# Editing an antibody Fv against a MerR family transcriptional regulator

A phenylalanine in a loop near the N terminus was the lone aromatic residue in an otherwise charge-rich site on the target, a MerR family transcriptional regulator from Bacteria candidate phyla. The binder was an antibody Fv. All structures were computed, and every statement about binding came from a prediction of the interface rather than a measurement.

Target sequence: MMEKLFYSISEVSEMFEIPAHVLRYWEKEFPFLNPKKNRVGRRIYTEKEIEIVRLIKHLLYDEGYTIDGARKKILRKRGSIQLRLDEEGVARYELKKIKEELKSILKKLEG

Starting design: VH: EVQLVESGGGLVQPGKSLKLSCEASGFTDAFDHVHWVRQAPGRGLESVAYIQLDTNIIKYADAVKGRFTVSRDNAKNLLFLQMNILKSEDTAMYYCARDEGDGTYWGQGTMVTVSS VL: DIQMTQSPSSLPASLGDRVTINCQASQDVGDFLNWYQQKPGKAPKLLIYYSDELADGVPSRFSGSGSGRDSSFTISSLESEDIGSYYCQQALYFPTTFGPGTKLEIK

Predicted structure:
């Protein structure tokens, strides 16, 4: 059967009953929630991002975690499995962020 | 610099098995949508299998469900398509393609011929 | 599965002509529509993604437009190297599906 591969932030907002501005805030607070943006700057969520949103909502709203606590919980749970299987993905994300910061610093020094 | 190279094709009898490989370089492990796409001689393109590498979410087209299996070796940037119970209608050029909805990179393909 | 149709199926044209190929999806696929060129014996090559974005290294004479169920692909001035088959593809739903192709020939 046919399965949709990509969702807009509006669709995810409706799916979870979470306002889009809260989802954008979660993107800032949870580095593993990092949907790609299309050419007009709109976020594209896949099944991965939907699963992450589901976990975040569950921890914050059902189990009462703080943002920091939920981040650590998700990283530790994924980290015990993910560190064995996906460690390179997290490291690449962190290197990308450092590279972006270095590029920004370089522009300021040149400019 | 994304590069995809398929291998493992060949001539095989109906009912037998064949394992295709897709070796990828120049892209990140976070999290490419990879498709196996086939094209029978003189015919159009058909997506048969999909994997989202970051999550290991795997999907199969109805025509191959139960017969084909996608797997991977993350340490070597290898993706595999195990094809069991091959039929003459599986004869095609098989490509692995990185498709994230906003662009696609294709390998050069490996030919699979299923004939007695 | 989403069915994709293309018209025309065969397109003879002269050098310098403006060429347009149309594509229709059986359901709304938003902007998740790609166009490919395939030369004989070669893998498909992406020309247009996300309905109207030009892929890297592709000449600006190629363009795409449309969204939802209907889209089109245009070559503004046909060159001899443009001979080949052209396919549209919807990429929103799995299985992703391709149009049947348009064979472009120089008269």
């Amino acid at each position: 059967m046919m399965e949709k591969l990509f969702y807009s932030i509006s669709e995810v907002s409706e799916m979870f009953e979470i306002p889009a501005h809260v989802l954008r805030y979660w993107e800032k607070e949870f580095p593993f929630l990092n949907p790609k943006k299309n050419r007009v700057g709109r976020r594209i969520y896949t099944e991965k991002e939907i699963e992450i949103v589901r976990l975040i909502k569950h921890l914050l709203y059902d189990e009462g975690y703080t943002i920091d606590g939920a981040r650590k919980k998700i990283l530790r749970k994924r980290g015990s499995i993910q560190l064995r299987l996906d460690e390179e993905g997290v490291a690449r994300y962190e290197l990308k962020k450092i590279k972006e910061e270095l590029k920004s610093i370089l522009k300021k020094l040149e400019g | 610099e994304v590069q995809l190279v398929e291998s493992g094709g060949g001539l095989v009898q109906p009912g037998k098995s064949l394992k295709l490989s897709c070796e990828a370089s120049g892209f990140t492990d976070a999290f490419d949508h990879v498709h196996w796409v086939r094209q029978a001689p003189g015919r159009g393109l058909e997506s048969v299998a999909y994997i989202q590498l970051d999550t290991n979410i795997i999907k199969y087209a109805d025509a191959v469900k139960g017969r084909f299996t996608v797997s991977r070796d993350n340490a070597k940037n290898l993706l595999f398509l195990q094809m069991n119970i091959l039929k003459s209608e599986d004869t095609a050029m098989y490509y692995c393609a990185r498709d994230e909805g906003d662009g696609t990179y294709w390998g050069q393909g490996t030919m699979v011929t299923v004939s007695s | 599965d989403i069915q994709m149709t293309q018209s025309p199926s065969s397109l003879p044209a002269s050098l310098g002509d403006r060429v347009t190929i149309n594509c229709q999806a059986s359901q709304d696929v938003g902007d998740f529509l790609n166009w490919y060129q395939q030369k004989p014996g070669k893998a498909p090559k992406l020309l247009i993604y996300y309905s109207d974005e030009l892929a890297d290294g592709v000449p600006s004479r190629f363009s795409g437009s449309g969204s939802g169920r209907d889209s089109s692909f245009t070559i503004s001035s046909l060159e001899s190297e443009d001979i080949g088959s052209y396919y549209c593809q919807q990429a929103l739903y799995f299985p992703t599906t391709f149009g049947p192709g348009t064979k472009l020939e120089i008269k």

Numbering is sequential along each chain. Binder residues carry the prefix VH or VL, and unprefixed residues belong to the target. Initially, CDR-L3 lay along target E3 to F6, CDR-H2 met T46 to K48, and CDR-L2 reached N38 and R39. Each trial edited the best design so far, called the reference.

## Trial 1: VL E53F

VL E53F ranked better than the starting design and became the reference. The CDR-L2 glutamate had formed a salt bridge with target R39, whereas the phenylalanine rested against V40 in a shifted pose. Nonpolar packing may have outweighed the losses, which included the salt bridge from VL D52 to R39 and the contacts of VL F32 with I44 and VH K59 with L5.

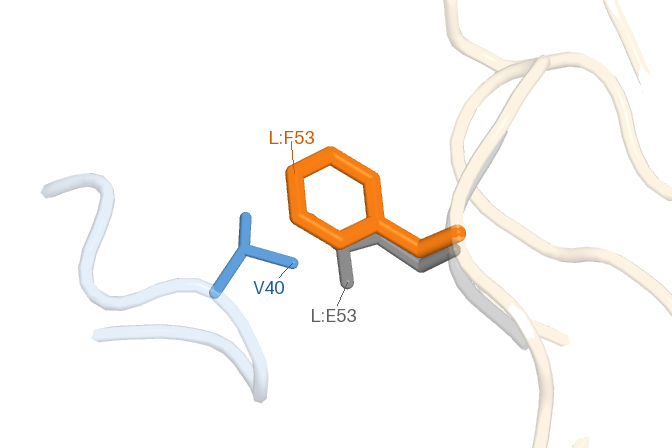
VL E53F beside target V40, with the old binder laid onto the new pose, the old side chain gray, the new one orange and the target blue. Here and below, any dashes link polar atoms that lie close in one sampled model; some don't hold up in repeat predictions, and the text doesn't count them.

## Trial 2: VH Q52I and VL Y50T

Predicted binding was stronger with VH Q52I and VL Y50T, and both were carried forward. In CDR-H2, a hydrogen bond to target T46 gave way to isoleucine packing against K48, whose long aliphatic stem can accommodate a hydrophobic neighbour. VH I57 also reached K48, and VH K59 regained L5. The small VL threonine kept neither the tyrosine's hydrogen bond to N38 nor its packing against N38 and V40. The contributions of the two edits could not be separated.

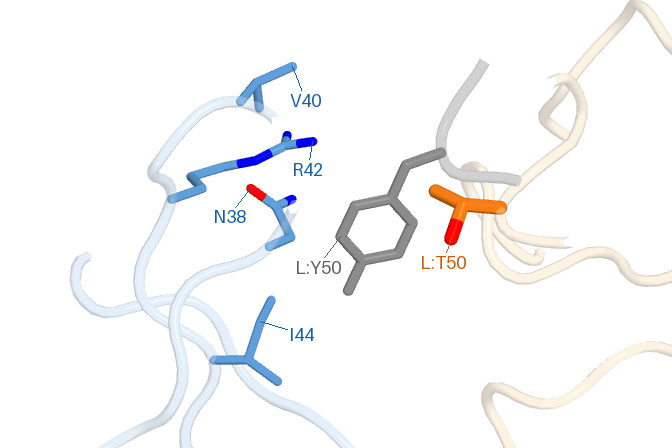
VL Y50T with target N38, V40, R42 and I44.

## Trial 3: VH I52R/T55S/D102A and VL F94W

VH I52R/T55S/D102A with VL F94W ranked far worse and was discarded. Both edited CDR-H2 positions stopped packing against target K48, although the serine found a hydrogen bond to T46. The arginine made only glancing contacts, perhaps repelled by K36 and K48, and the CDR-H3 alanine gave up a salt bridge to R39. The tryptophan preserved the contacts with E3 and L5, but the pose moved, separating VH D32 from K36 and VH H33 from T46.

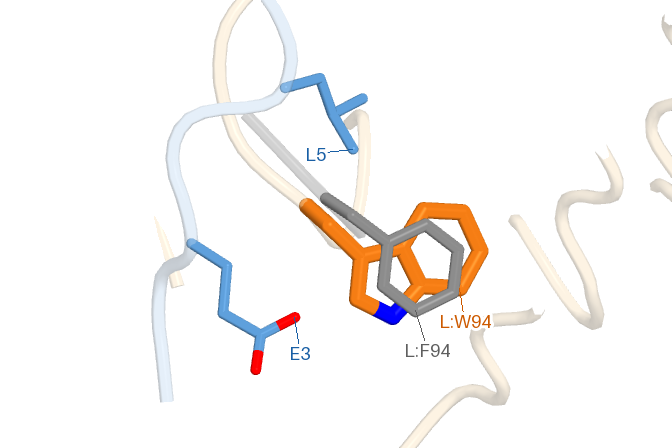
VL F94W near target E3 and L5, with the old binder laid onto the new pose.

## Trial 4: VL F32P/F94L

VL F32P/F94L was predicted to bind far worse than the reference. VL F32 had lain against target F6, while VL F94 had covered L5 and shared a backbone hydrogen bond with E3. The variant could not be placed reliably. Removing both rings probably thinned the hydrophobic contact, and proline may also have distorted CDR-L1.

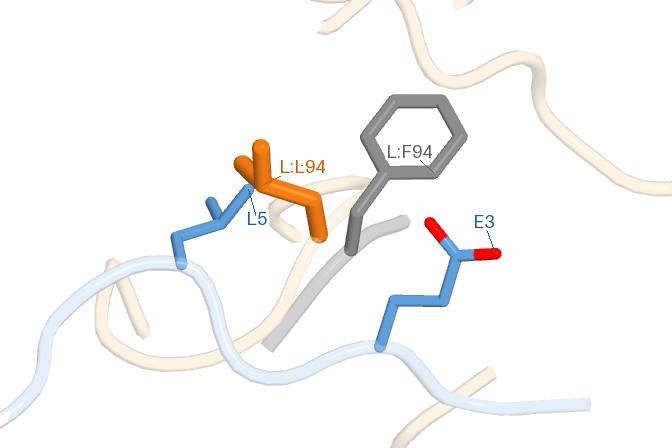
VL F94L near target E3 and L5, with the variant laid onto the earlier pose.

## Trial 5: VH F31N

VH F31N left predicted binding about the same, so the reference stood. The CDR-H1 phenylalanine had no stable partner on the target, and the asparagine only grazed K48. Although the pose shifted, little was gained or lost at this position.

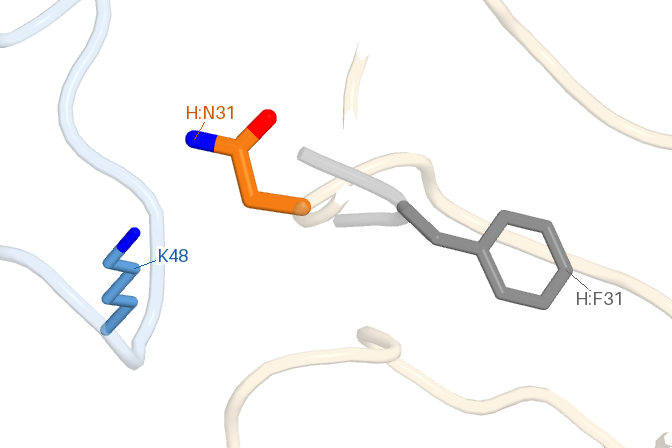
VH F31N beside target K48.

## Trial 6: VH H33T and VL L92M/Y93D/F94M

Predicted binding was far weaker with VH H33T and VL L92M/Y93D/F94M. In the reference, the three CDR-L3 residues lined target M2 to F6, with backbone hydrogen bonds to E3 and L5, while VH H33 touched T46. No dependable pose emerged. Flexible methionines and a short, charged aspartate may have supported that backbone pairing poorly.

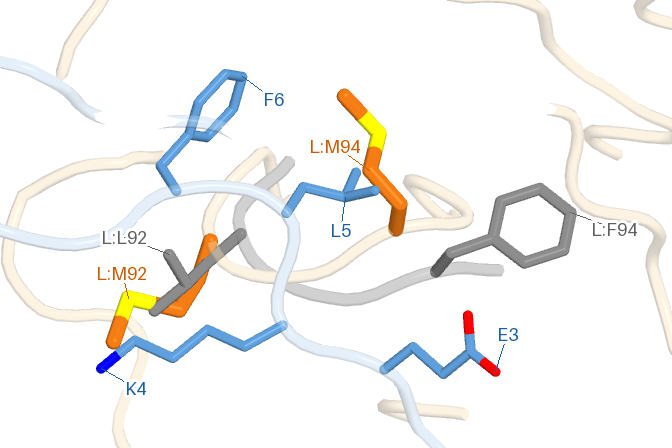
VL L92M/F94M with target E3 to F6, the variant laid onto the earlier pose.

## Trial 7: VH D54Y/I57V/D102K and VL L92F

Combining VH D54Y/I57V/D102K with VL L92F gave a design that ranked far worse. The aspartates had formed salt bridges with target K48 and R39, VH I57 had leaned on E47 and K48, and VL L92 had met K4 and F6. The new contacts were uncertain, but lost charge pairing and crowding by the added rings were both plausible causes.

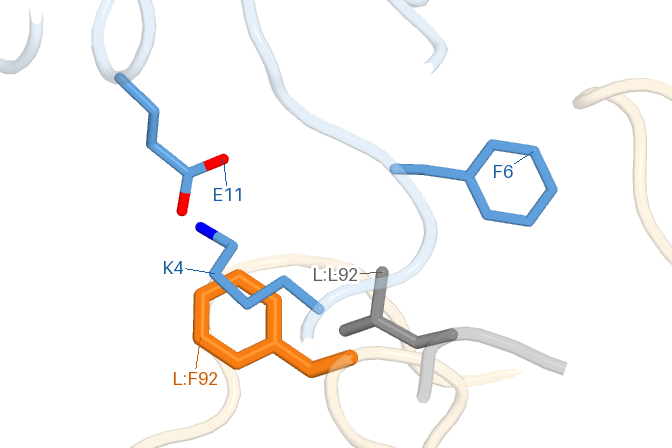
VL L92F with target K4, F6 and E11.

## Trial 8: VH Y50K/D54E/E100R and VL F94I

VH Y50K/D54E/E100R with VL F94I was predicted to bind far worse. The edits removed two aromatic partners of target L5, lengthened the acid paired with K48, and reversed the charge that had paired with K36. Without a trustworthy pose, poorer coverage of L5 and repulsion from K36 remained inferences.

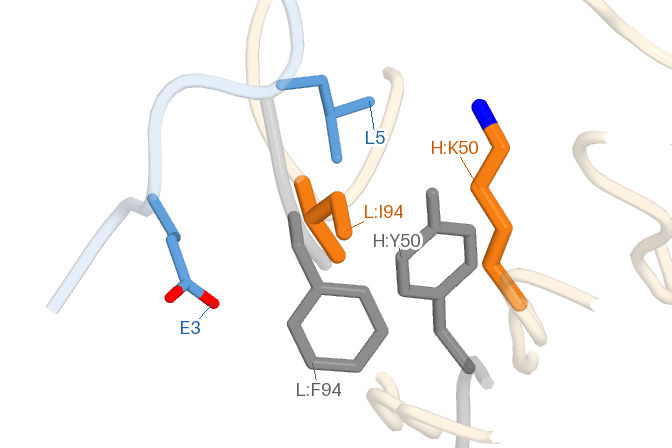
VH Y50K and VL F94I beside target E3 and L5.

## Trial 9: VH I52L and VL L92F

The pair VH I52L and VL L92F ranked far worse than the reference. One edit moved the branch point of a side chain lying against target K48, and the other enlarged the residue beside K4 and F6. The complex was not confidently modelled. Since both replacements were hydrophobic, shape seemed to matter at one position or both.

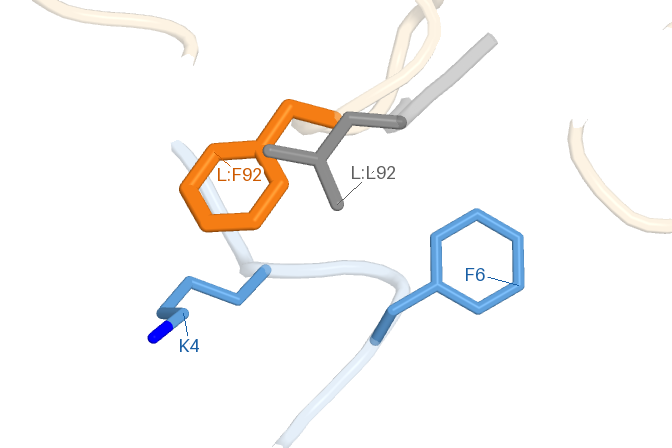
VL L92F beside target K4 and F6.

## Trial 10: VH Y50V and VL F32V/A91L/Y93V

Predicted binding became much weaker with VH Y50V and VL F32V/A91L/Y93V. Valines replaced the rings that had covered target L5, F6, M2 and K4, while leucine added bulk where VL A91 had just brushed L5 and F6. No reliable arrangement was found, possibly because the valines fell short of their partners or the leucine lacked room.

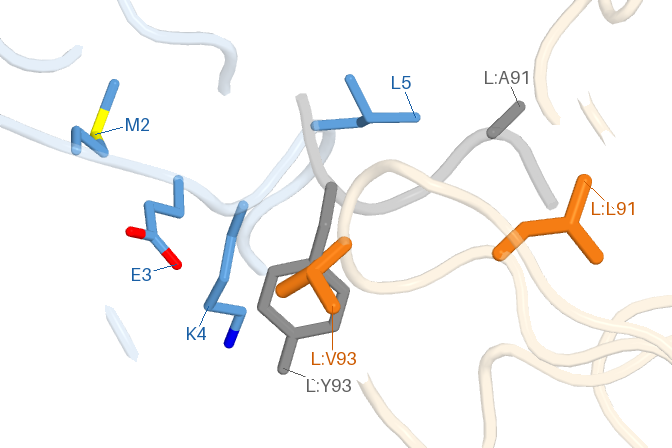
VL A91L/Y93V with target M2, E3, K4 and L5.

## Trial 11: VH D102S and VL L92I

With VH D102S and VL L92I, the Fv was predicted to bind far worse. Serine removed the charge that had paired with target R39. Isoleucine, which branches close to the backbone, may have fitted poorly where leucine had met K4 and F6 and hydrogen-bonded through its main chain to L5. The pose was too uncertain to distinguish these effects.

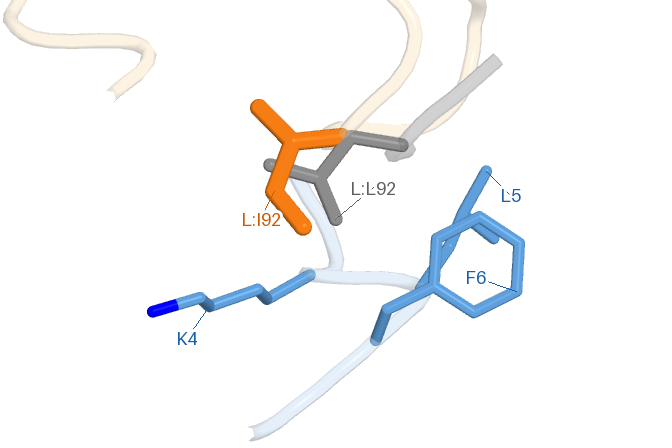
VL L92I with target K4, L5 and F6.

## Trial 12: VH N56R and VL Y93E

VH N56R with VL Y93E ranked far worse. The CDR-H2 asparagine had touched target L85, and the CDR-L3 tyrosine had lain across M2 and K4. Both edits introduced charge at packing contacts, where shedding water could be costly, although no credible pose was available to confirm this.

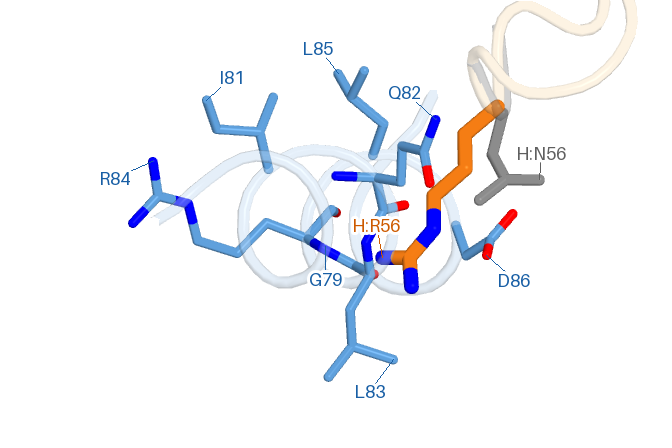
VH N56R near target Q82, L85 and their neighbours, with the variant laid onto the earlier pose.

## Trial 13: VH H33A and VL G30D

Far weaker predicted binding followed VH H33A and VL G30D. Alanine removed the CDR-H1 ring that had rested on target T46, whereas the CDR-L1 glycine had made no lasting contact. The variant's placement was unresolved. A gap beside T46 or an altered CDR-L1 conformation could each have contributed.

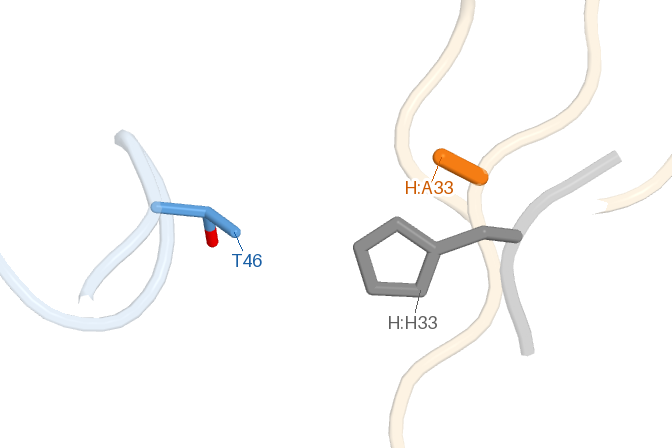
VH H33A beside target T46.

## Trial 14: VH F31N and VL F32Y

VH F31N with VL F32Y ranked better and replaced the reference that had stood since trial 2. The asparagine now made a backbone hydrogen bond to target K36 and a hydrogen bond to K48, the tyrosine kept the aromatic contact with F6, and VH D62 gained a hydrogen bond to the M1 backbone. Because VH F31N alone had been neutral, the gain appeared to require the tyrosine, acting either independently or with the asparagine.

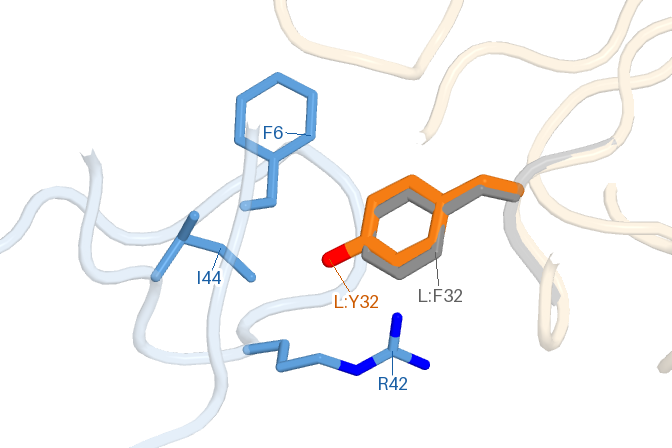
VL F32Y near target F6, R42 and I44, with the old binder laid onto the new pose.

## Trial 15: VH E100W/G101N/D102A and VL D52A

Predicted binding was stronger with VH E100W/G101N/D102A and VL D52A, and all four edits entered the reference. In CDR-H3, a salt bridge to target K36 was exchanged for tryptophan packing across F6, K36 and I44. VH N101 only skimmed F6, as the glycine had, and VL position 52 had no persistent contact before or after. VH A102 lost the aspartate's hold on R39, and VL F53 left V40. Burial of the large indole was a likely source of the gain, but it was not tested alone.

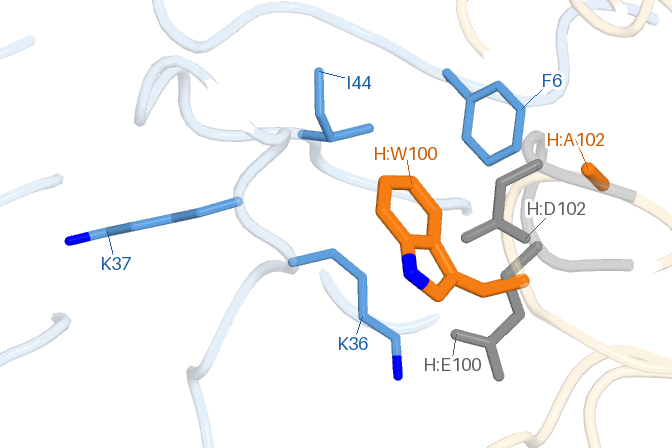
VH E100W/D102A near target F6, K36, K37 and I44, with the old binder laid onto the new pose.

## Trial 16: VL F53L/L92I

VL F53L/L92I ranked far worse and was not kept. VL F53 had by then settled against target R39, while its replacement only brushed V40. The isoleucine retained the contacts with K4, L5 and F6. Elsewhere, VH A102 reached R39, but VH W100 lost F6, K36 and I44, suggesting that the VL edits acted indirectly by unseating CDR-H3.

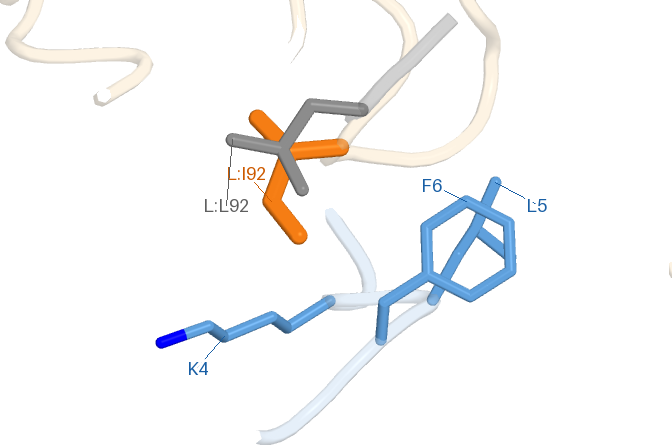
VL L92I beside target K4, L5 and F6.

## The resulting design

The best design came from trial 15 and carried VH F31N/Q52I/E100W/G101N/D102A and VL F32Y/Y50T/D52A/E53F. It ranked far better than the start, and its interface was predicted with moderate confidence.

Final design: VH: EVQLVESGGGLVQPGKSLKLSCEASGFTDANDHVHWVRQAPGRGLESVAYIILDTNIIKYADAVKGRFTVSRDNAKNLLFLQMNILKSEDTAMYYCARDWNAGTYWGQGTMVTVSS VL: DIQMTQSPSSLPASLGDRVTINCQASQDVGDYLNWYQQKPGKAPKLLIYTSAFLADGVPSRFSGSGSGRDSSFTISSLESEDIGSYYCQQALYFPTTFGPGTKLEIK

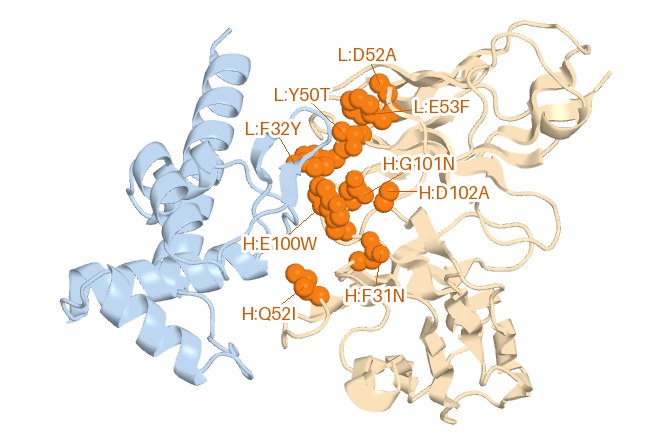
The final complex, with the target pale blue, the binder pale orange and the side chains that differ from the start as orange spheres.

## What the predictions favored

Along target E3 to F6, the predictions favored leucine at VL 92, tyrosine at VL 93 and phenylalanine at VL 94, combining packing with backbone hydrogen bonds. Further rings completed this patch: VH Y50 on L5, VL Y32 on F6, and VH W100 across F6, K36 and I44.

Around target T46 to K48, the preferred design placed VH H33 on T46 and VH I52, VH T55 and VH I57 against K48. Complementary charges bordered the packing, with VH D32 paired to K36 and K48, VH K59 to E47, and VL D31 to R42. Salt bridges to R39 appeared dispensable, and phenylalanine was favored over glutamate at nearby VL 53.

The changes to avoid were replacing VL 92 to 94, even conservatively, removing the rings at VL 32, VH 33 or VH 50, and bringing positive charge toward K36, R39 or K48. Each was tried only alongside other edits, so these cautions rest on recurring patterns in the predictions rather than on isolated effects.